# Substitutions in an antibody Fv directed at a HicB-like antitoxin

The target was a bacterial protein containing a HicB-like antitoxin domain. Its site combined an acidic loop, neighbouring strands and a helical face bearing both charged and hydrophobic residues.

Target sequence: MKKEQFTVYIEQDEDGMFIGSIPAVPSCHAEGKTQVEMLKNLDEVLELCLRNVNKKEIMKTKFIGIQNLEFSHA

Starting Fv: VH: EVQLVQSGAEVKKPGSSVKVSCKASGYIDSYSRMHWVRQAPGQGLEWIGEIRLRSGRTNYNQKFKDRATLTVDKSTSTAYMELSSLRSEDTAVYYCARFRVGPGSLSRLDIWGQGTLVTVSS VL: DIQMTQSPSSVSASVGDRVTITCKASQGIGIWRAWYQQKPGKSPKLLIYAAVKLQSGVPSRFSDSGSGTDFTLTISSLQPEDFATYFCQQYLSGPYTFGGGTKVEIK

Predicted complex (target, then binder):
Amino acid sequence: MKKEQFTVYIEQDEDGMFIGSIPAVPSCHAEGKTQVEMLKNLDEVLELCLRNVNKKEIMKTKFIGIQNLEFSHA
Amino acid sequence: EVQLVQSGAEVKKPGSSVKVSCKASGYIDSYSRMHWVRQAPGQGLEWIGEIRLRSGRTNYNQKFKDRATLTVDKSTSTAYMELSSLRSEDTAVYYCARFRVGPGSLSRLDIWGQGTLVTVSS
Amino acid sequence: DIQMTQSPSSVSASVGDRVTITCKASQGIGIWRAWYQQKPGKSPKLLIYAAVKLQSGVPSRFSDSGSGTDFTLTISSLQPEDFATYFCQQYLSGPYTFGGGTKVEIK
């Protein structure tokens, strides 16, 4: 089977909980007390989400990179 | 096993306030959240809001935002829901429920309190 | 807000029957759905979460199938303890919303 890679966006909230989401897959997110735990949960969520989506639509986009945009308030 | 024990039934007059308590009888992970849900007699379930046990940050159903206040007292492991400006339509059983955000499992509302009947009548 | 439309409002069934309860979300909720059982005078009890996950202690005769907009709770062989009211829920985004409930009654 071909290996598919998905980009994970990882944040940490005010409680210290790690939150991961996969922008290419609708509603695909998970949480965990550690990044490892979060990624384990996210892997399970991803498997479930992929059963219910059109993979051709997801594979139409290609990850290019991440940029930071600075915004300043007056 | 963790149990959520709520305060007893209350009878209130229109325009007054009620404060329902929800005490954890065992260990609840500080990463958990407490949700509040009500059920009018013979009706379905309506979500009021949630509170993060660690930070105290709240998120309310917009319907209740002006009247509901969720708090937590970490020293007693007790969450509170206060509803002000009571109307007869607020007659319901009020539940607290734990939203688990813990290791090795996906998030869910897994433990519910026994419910607190609040009756609003003249 | 995401509206949850649940049907039927009630069903009469016998022990051993296959019972199905449907729920429709007003928009896609992915896997972020749950099912609860509630007996008279009791609080709701979680049955199924994250579309397909059985809560600990819930018998395998309970299952969820369908999509993030149209999904079904199935009780494959109704038992005496299964006579109760069932609710679906979305928990993709707040306010979390519930279906109107389905009362499963003895025939």

No binder described here was made or assayed; all structures and binding effects were predicted. Numbering is sequential along each chain, and binder residues are labelled heavy or light.

## Round 1: heavy R54K, heavy P103S, light W32Y

Initially, heavy R54 hydrogen-bonded to the backbone of target D15, and heavy P103 rested on target E37. Light W32 bonded to the backbone of target S27 and lay against H29 and V45. Substituting all three produced looser predicted binding than the starting baseline. The variant could not be placed reliably, leaving the cause unresolved.

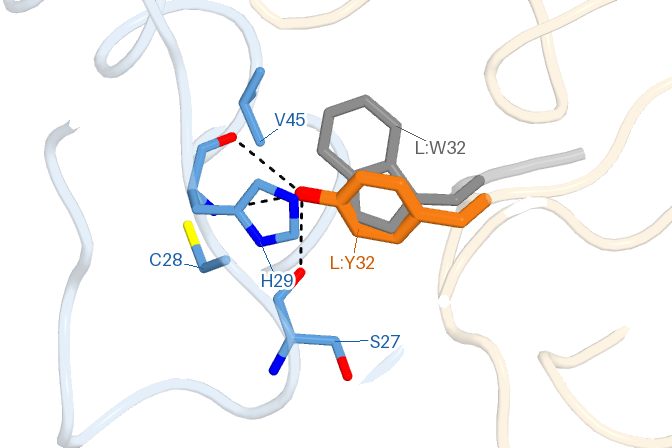
Light W32Y is shown with the old side chain in gray, the new in orange, and target S27, H29 and V45 in blue. Here and below, any dashes link polar atoms that lie close in one sampled model; the discussion ignores those that don't recur across predictions.

## Round 2: heavy R54K, light I31Y, light W32Y

Heavy R54K and light W32Y recurred with light I31Y, which replaced an isoleucine touching target V45, L48 and C49. The predicted result was a large loss relative to the baseline. No dependable pose emerged, although tyrosine may have crowded the helix.

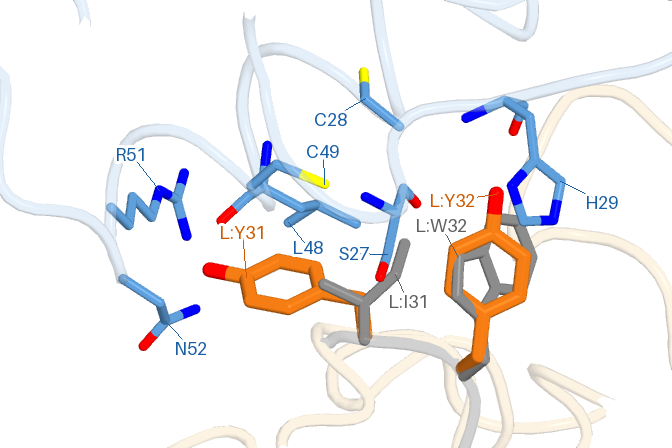
Light I31Y and W32Y are overlaid on the earlier pose, near target S27, H29, L48 and C49.

## Round 3: heavy Y31H, R52H, R57A

Heavy Y31 had covered target D15, G16, M17 and K33. Heavy R52 formed salt bridges with target D13, E14 and D15, and heavy R57 with E14. The variant was modelled as much the weaker binder. Its geometry was uncertain, but alanine and mostly neutral histidine would probably complement the acidic loop poorly.

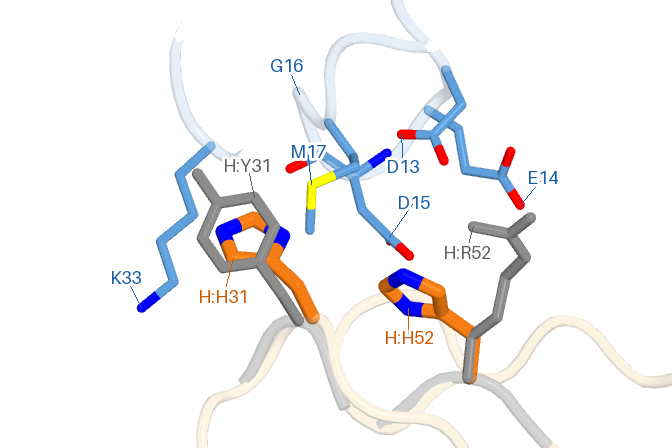
Heavy Y31H and R52H are overlaid on the earlier pose, beside target D13 to M17 and K33.

## Round 4: heavy S107P, light G30Y

Heavy S107 only grazed target E31, and light G30 had no lasting contact. With both substituted, predicted binding fell far below the baseline. No reliable complex was obtained, and the sparse original contacts did not explain the loss.

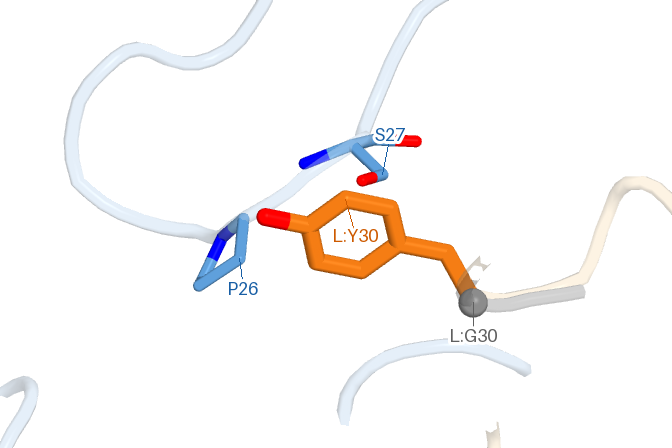
Light G30Y is overlaid on the earlier pose, next to target P26 and S27.

## Round 5: heavy G104N, heavy S107A, light K53Y

Heavy G104 and S107 brushed target N41 and E31, respectively, whereas light K53 formed a salt bridge with target E44. The substitutions produced much looser computed binding. Losing that charge pair was a plausible cause, though the pose was unresolved and no substitution was isolated.

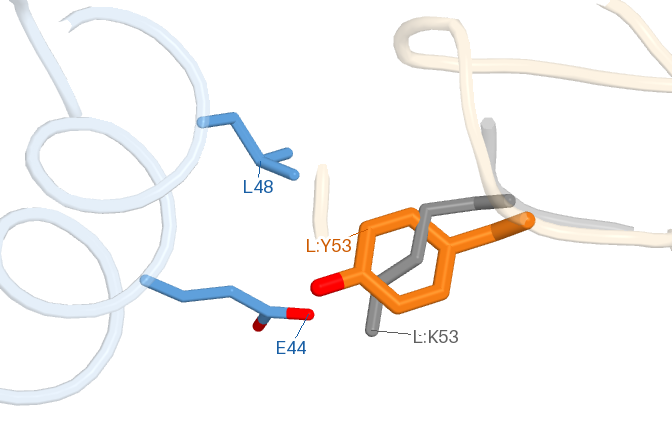
Light K53Y is overlaid on the earlier pose, with target E44 and L48.

## Round 6: heavy S105L, light V52N, light K53A

Heavy S105 had skimmed target N41, light V52 had leaned on target L48, and light K53 had paired with target E44. The prediction was a loss relative to the baseline. The new contacts were uncertain, but removing both a hydrophobic side chain and a positive charge may have loosened the hold on the helix.

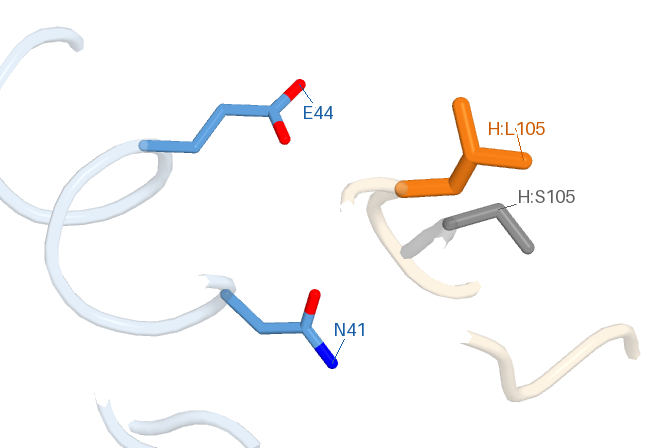
Heavy S105L is shown with target N41 and E44.

## Round 7: heavy R52N, R57N

Asparagines replaced the two arginines that paired with target D13, E14 and D15. This variant was predicted to be far weaker than the baseline, and its placement was unclear. Asparagine is short and uncharged, so the acidic loop probably needed the reach or charge of at least one arginine.

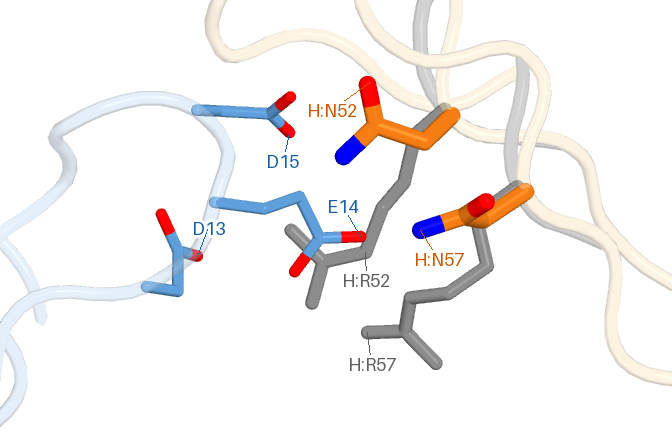
Heavy R52N and R57N are overlaid on the earlier pose, facing target D13, E14 and D15.

## Round 8: heavy R100P, light G30Y

Neither heavy R100 nor light G30 touched the target consistently. On their substitution, predicted binding rose, and the variant became the baseline. Light Y30 lay against target P26 and S27, and light W32 gained another hydrogen bond to S27, while heavy P100 made no steady contact.

The added aromatic packing may have helped, and proline may have stiffened CDR-H3. Because light G30Y also featured in the round 4 loss, it could not be credited alone.

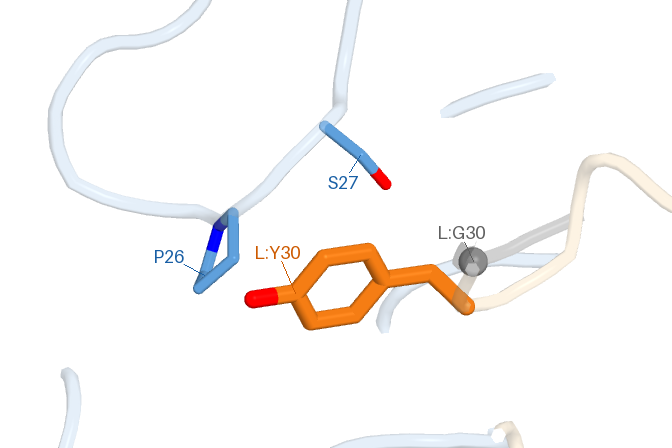
Light G30Y is shown with target P26 and S27.

## Round 9: heavy R54Y, heavy S105T, light L92F

Heavy R54 bonded to the backbone of target D15, while heavy S105 and light L92 scarcely reached target N41 and S27, respectively. The substitutions produced looser modelled binding. Light F92 settled on target S27, heavy R57 gained a salt bridge to target D15, and heavy T105 stayed peripheral. However, heavy Y54 lacked the backbone bond and heavy Y31 lost its packing on target D15, which may have outweighed those additions.

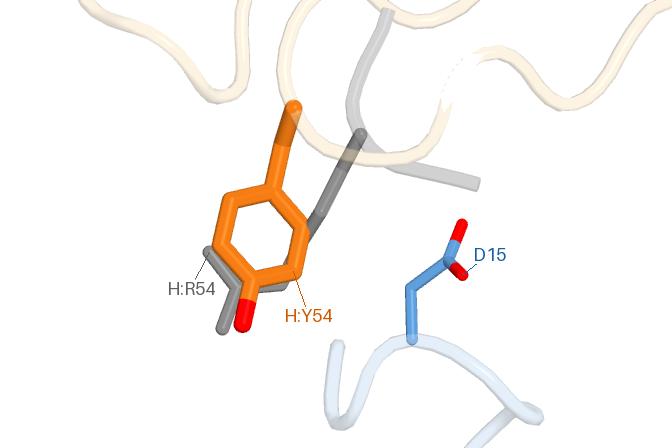
Heavy R54Y is shown beside target D15.

## Round 10: light W32Y

Light W32, hydrogen-bonded to target S27 and seated against H29 and V45, was now substituted alone. The computed result was a large loss, with no trustworthy pose. Tyrosine probably could not reproduce the indole's combination of a broad surface and a suitably placed hydrogen-bond donor. The same defect may have contributed in rounds 1 and 2.

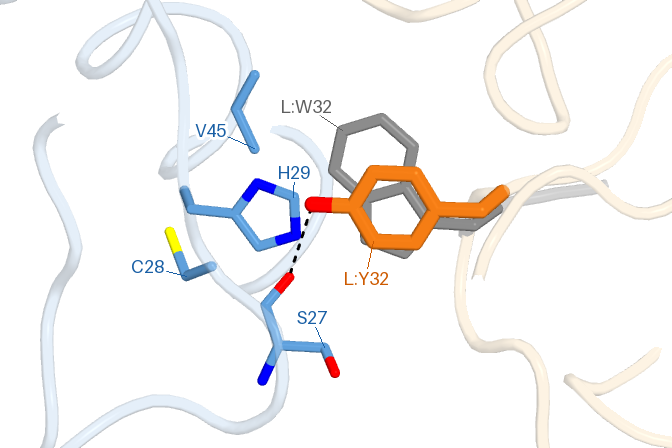
Light W32Y is shown among target S27, C28, H29 and V45.

## Round 11: light I31L, A50F, K53D

In this baseline, light I31 contacted target L48, C49 and N52, and light A50 grazed L48. Light K53 paired with target E44 and lay along L48. The variant was predicted to be much the weaker binder. Its contacts could not be assigned, but aspartate would be expected to repel target E44, and phenylalanine may have lacked room.

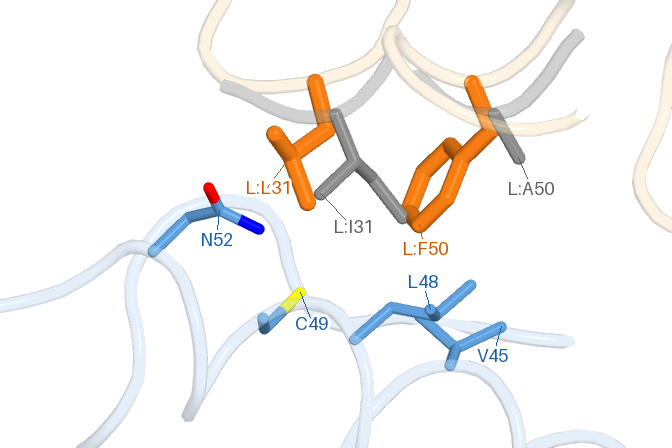
Light I31L and A50F are shown with target V45, L48, C49 and N52.

## Round 12: light I31F

Only the isoleucine against target L48, C49 and N52 was changed, and predicted binding went down. Light F31 contacted target V45, L48 and C49, while light W32 lost its contact with V45. The larger ring therefore seemed to compete with its neighbour for the same surface.

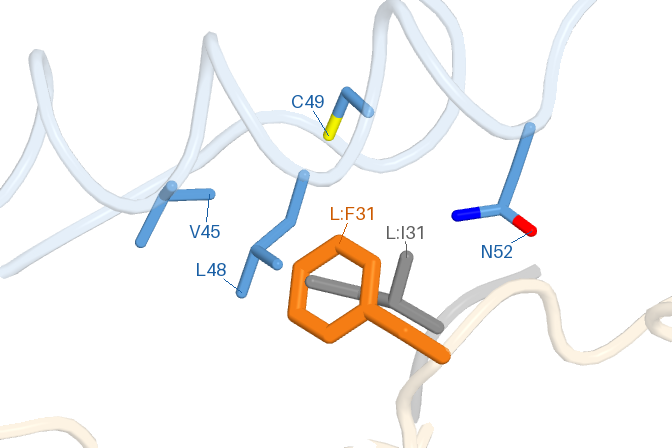
Light I31F is shown with target V45, L48, C49 and N52.

## Round 13: heavy Y31R, R54N

Both original residues touched target D15, and heavy Y31 also covered target M17 and K33. Replacing them produced looser predicted binding. Heavy R31 retained only target M17 and K33, heavy N54 hardly reached target D15, and heavy G104 lost a backbone bond to target N41. Poorer coverage of D15 was a likely cause, as in round 9.

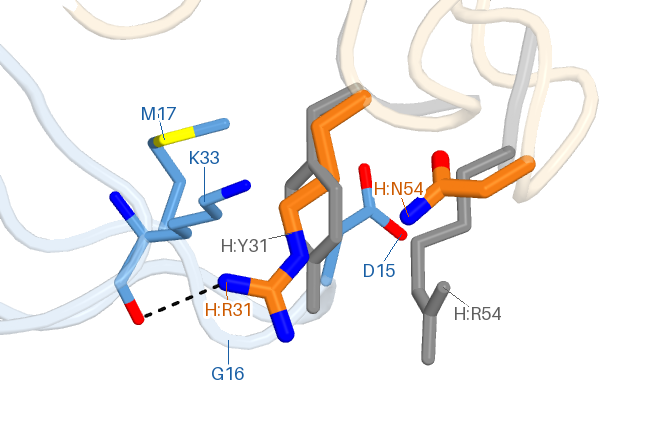
Heavy Y31R and R54N are shown with target D15, G16, M17 and K33.

## Round 14: heavy P103G

Glycine replaced the proline resting on target E37. The predicted result was a gain, and the substitution was carried forward. The heavy G103 backbone hydrogen-bonded to target E37 and N41, probably because glycine offers flexibility and an amide hydrogen that proline lacks. This apparently outweighed the loss of the heavy R33 salt bridge to target E31 and of hydrogen bonds from heavy S55 and G104 to target D15 and N41, respectively.

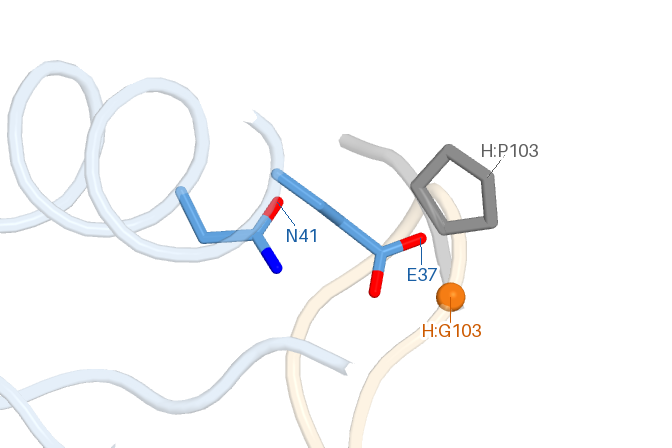
Heavy P103G is shown with target E37 and N41.

## Round 15: heavy R54K

Heavy R54 now lay against target D15 without its backbone bond. The lysine variant was modelled as neither clearly stronger nor weaker, so the baseline stood. Heavy K54 kept the packing and restored the bond, but the parity suggested that either long, positive side chain sufficed.

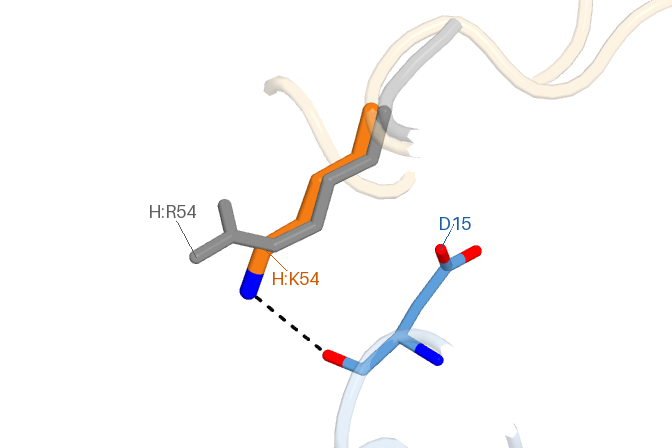
Heavy R54K is shown beside target D15.

## Round 16: heavy R54K, T58A, S107P

Heavy R54 touched target D15, heavy T58 had no stable contact, and heavy S107 brushed target E31. With all three substituted, predicted binding went up, and the variant became the baseline. Heavy K54 again bonded to the backbone of target D15, while heavy A58 and P107 added no contacts.

Since lysine alone had been neutral, the gain presumably involved one or both of the other substitutions, though the contacts did not reveal how. Heavy S107P had also featured in round 4, suggesting that context mattered.

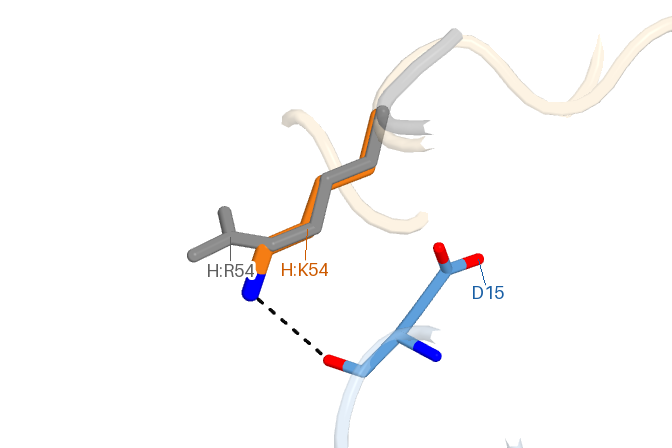
Heavy R54K is shown with target D15.

## The final design and the target's preferences

The best design came from round 16 and carried heavy R54K, T58A, R100P, P103G and S107P with light G30Y. It was predicted to bind far better than the start, with moderate confidence in the modelled interface.

Final Fv: VH: EVQLVQSGAEVKKPGSSVKVSCKASGYIDSYSRMHWVRQAPGQGLEWIGEIRLKSGRANYNQKFKDRATLTVDKSTSTAYMELSSLRSEDTAVYYCARFPVGGGSLPRLDIWGQGTLVTVSS VL: DIQMTQSPSSVSASVGDRVTITCKASQGIYIWRAWYQQKPGKSPKLLIYAAVKLQSGVPSRFSDSGSGTDFTLTISSLQPEDFATYFCQQYLSGPYTFGGGTKVEIK

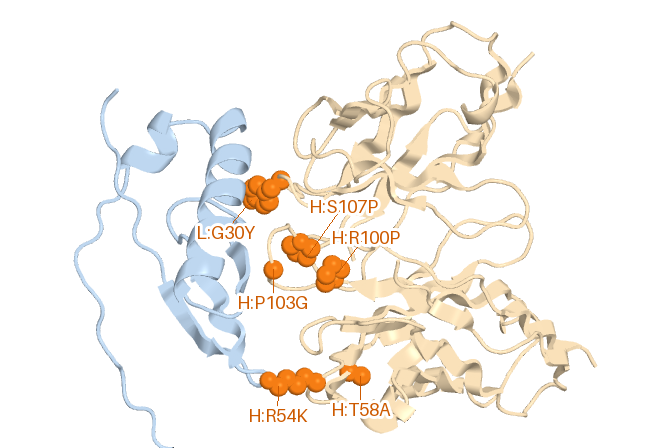
The final complex is shown with the target in pale blue, the binder in pale orange and the substituted side chains as orange spheres.

At the target's acidic loop, the predictions favored arginines at heavy 52 and 57, arginine or lysine at heavy 54, and tyrosine at heavy 31, although the evidence came mostly from combined substitutions. Heavy D29, S55, V101 and L106 also supported the interface but were never varied. Along the helix, the favored residues were glycine at heavy 103 for backbone bonding, isoleucine at light 31 for compact hydrophobic packing, and lysine at light 53 opposite target E44. Around target S27, they were tryptophan at light 32 and, in the company of heavy P100, tyrosine at light 30.

The predictions disfavored removing positive charge opposite the acidic loop or target E44, placing an aromatic ring at light 31, and exchanging light W32 for tyrosine. Prolines at heavy 100 and 107 were supported only within particular combinations.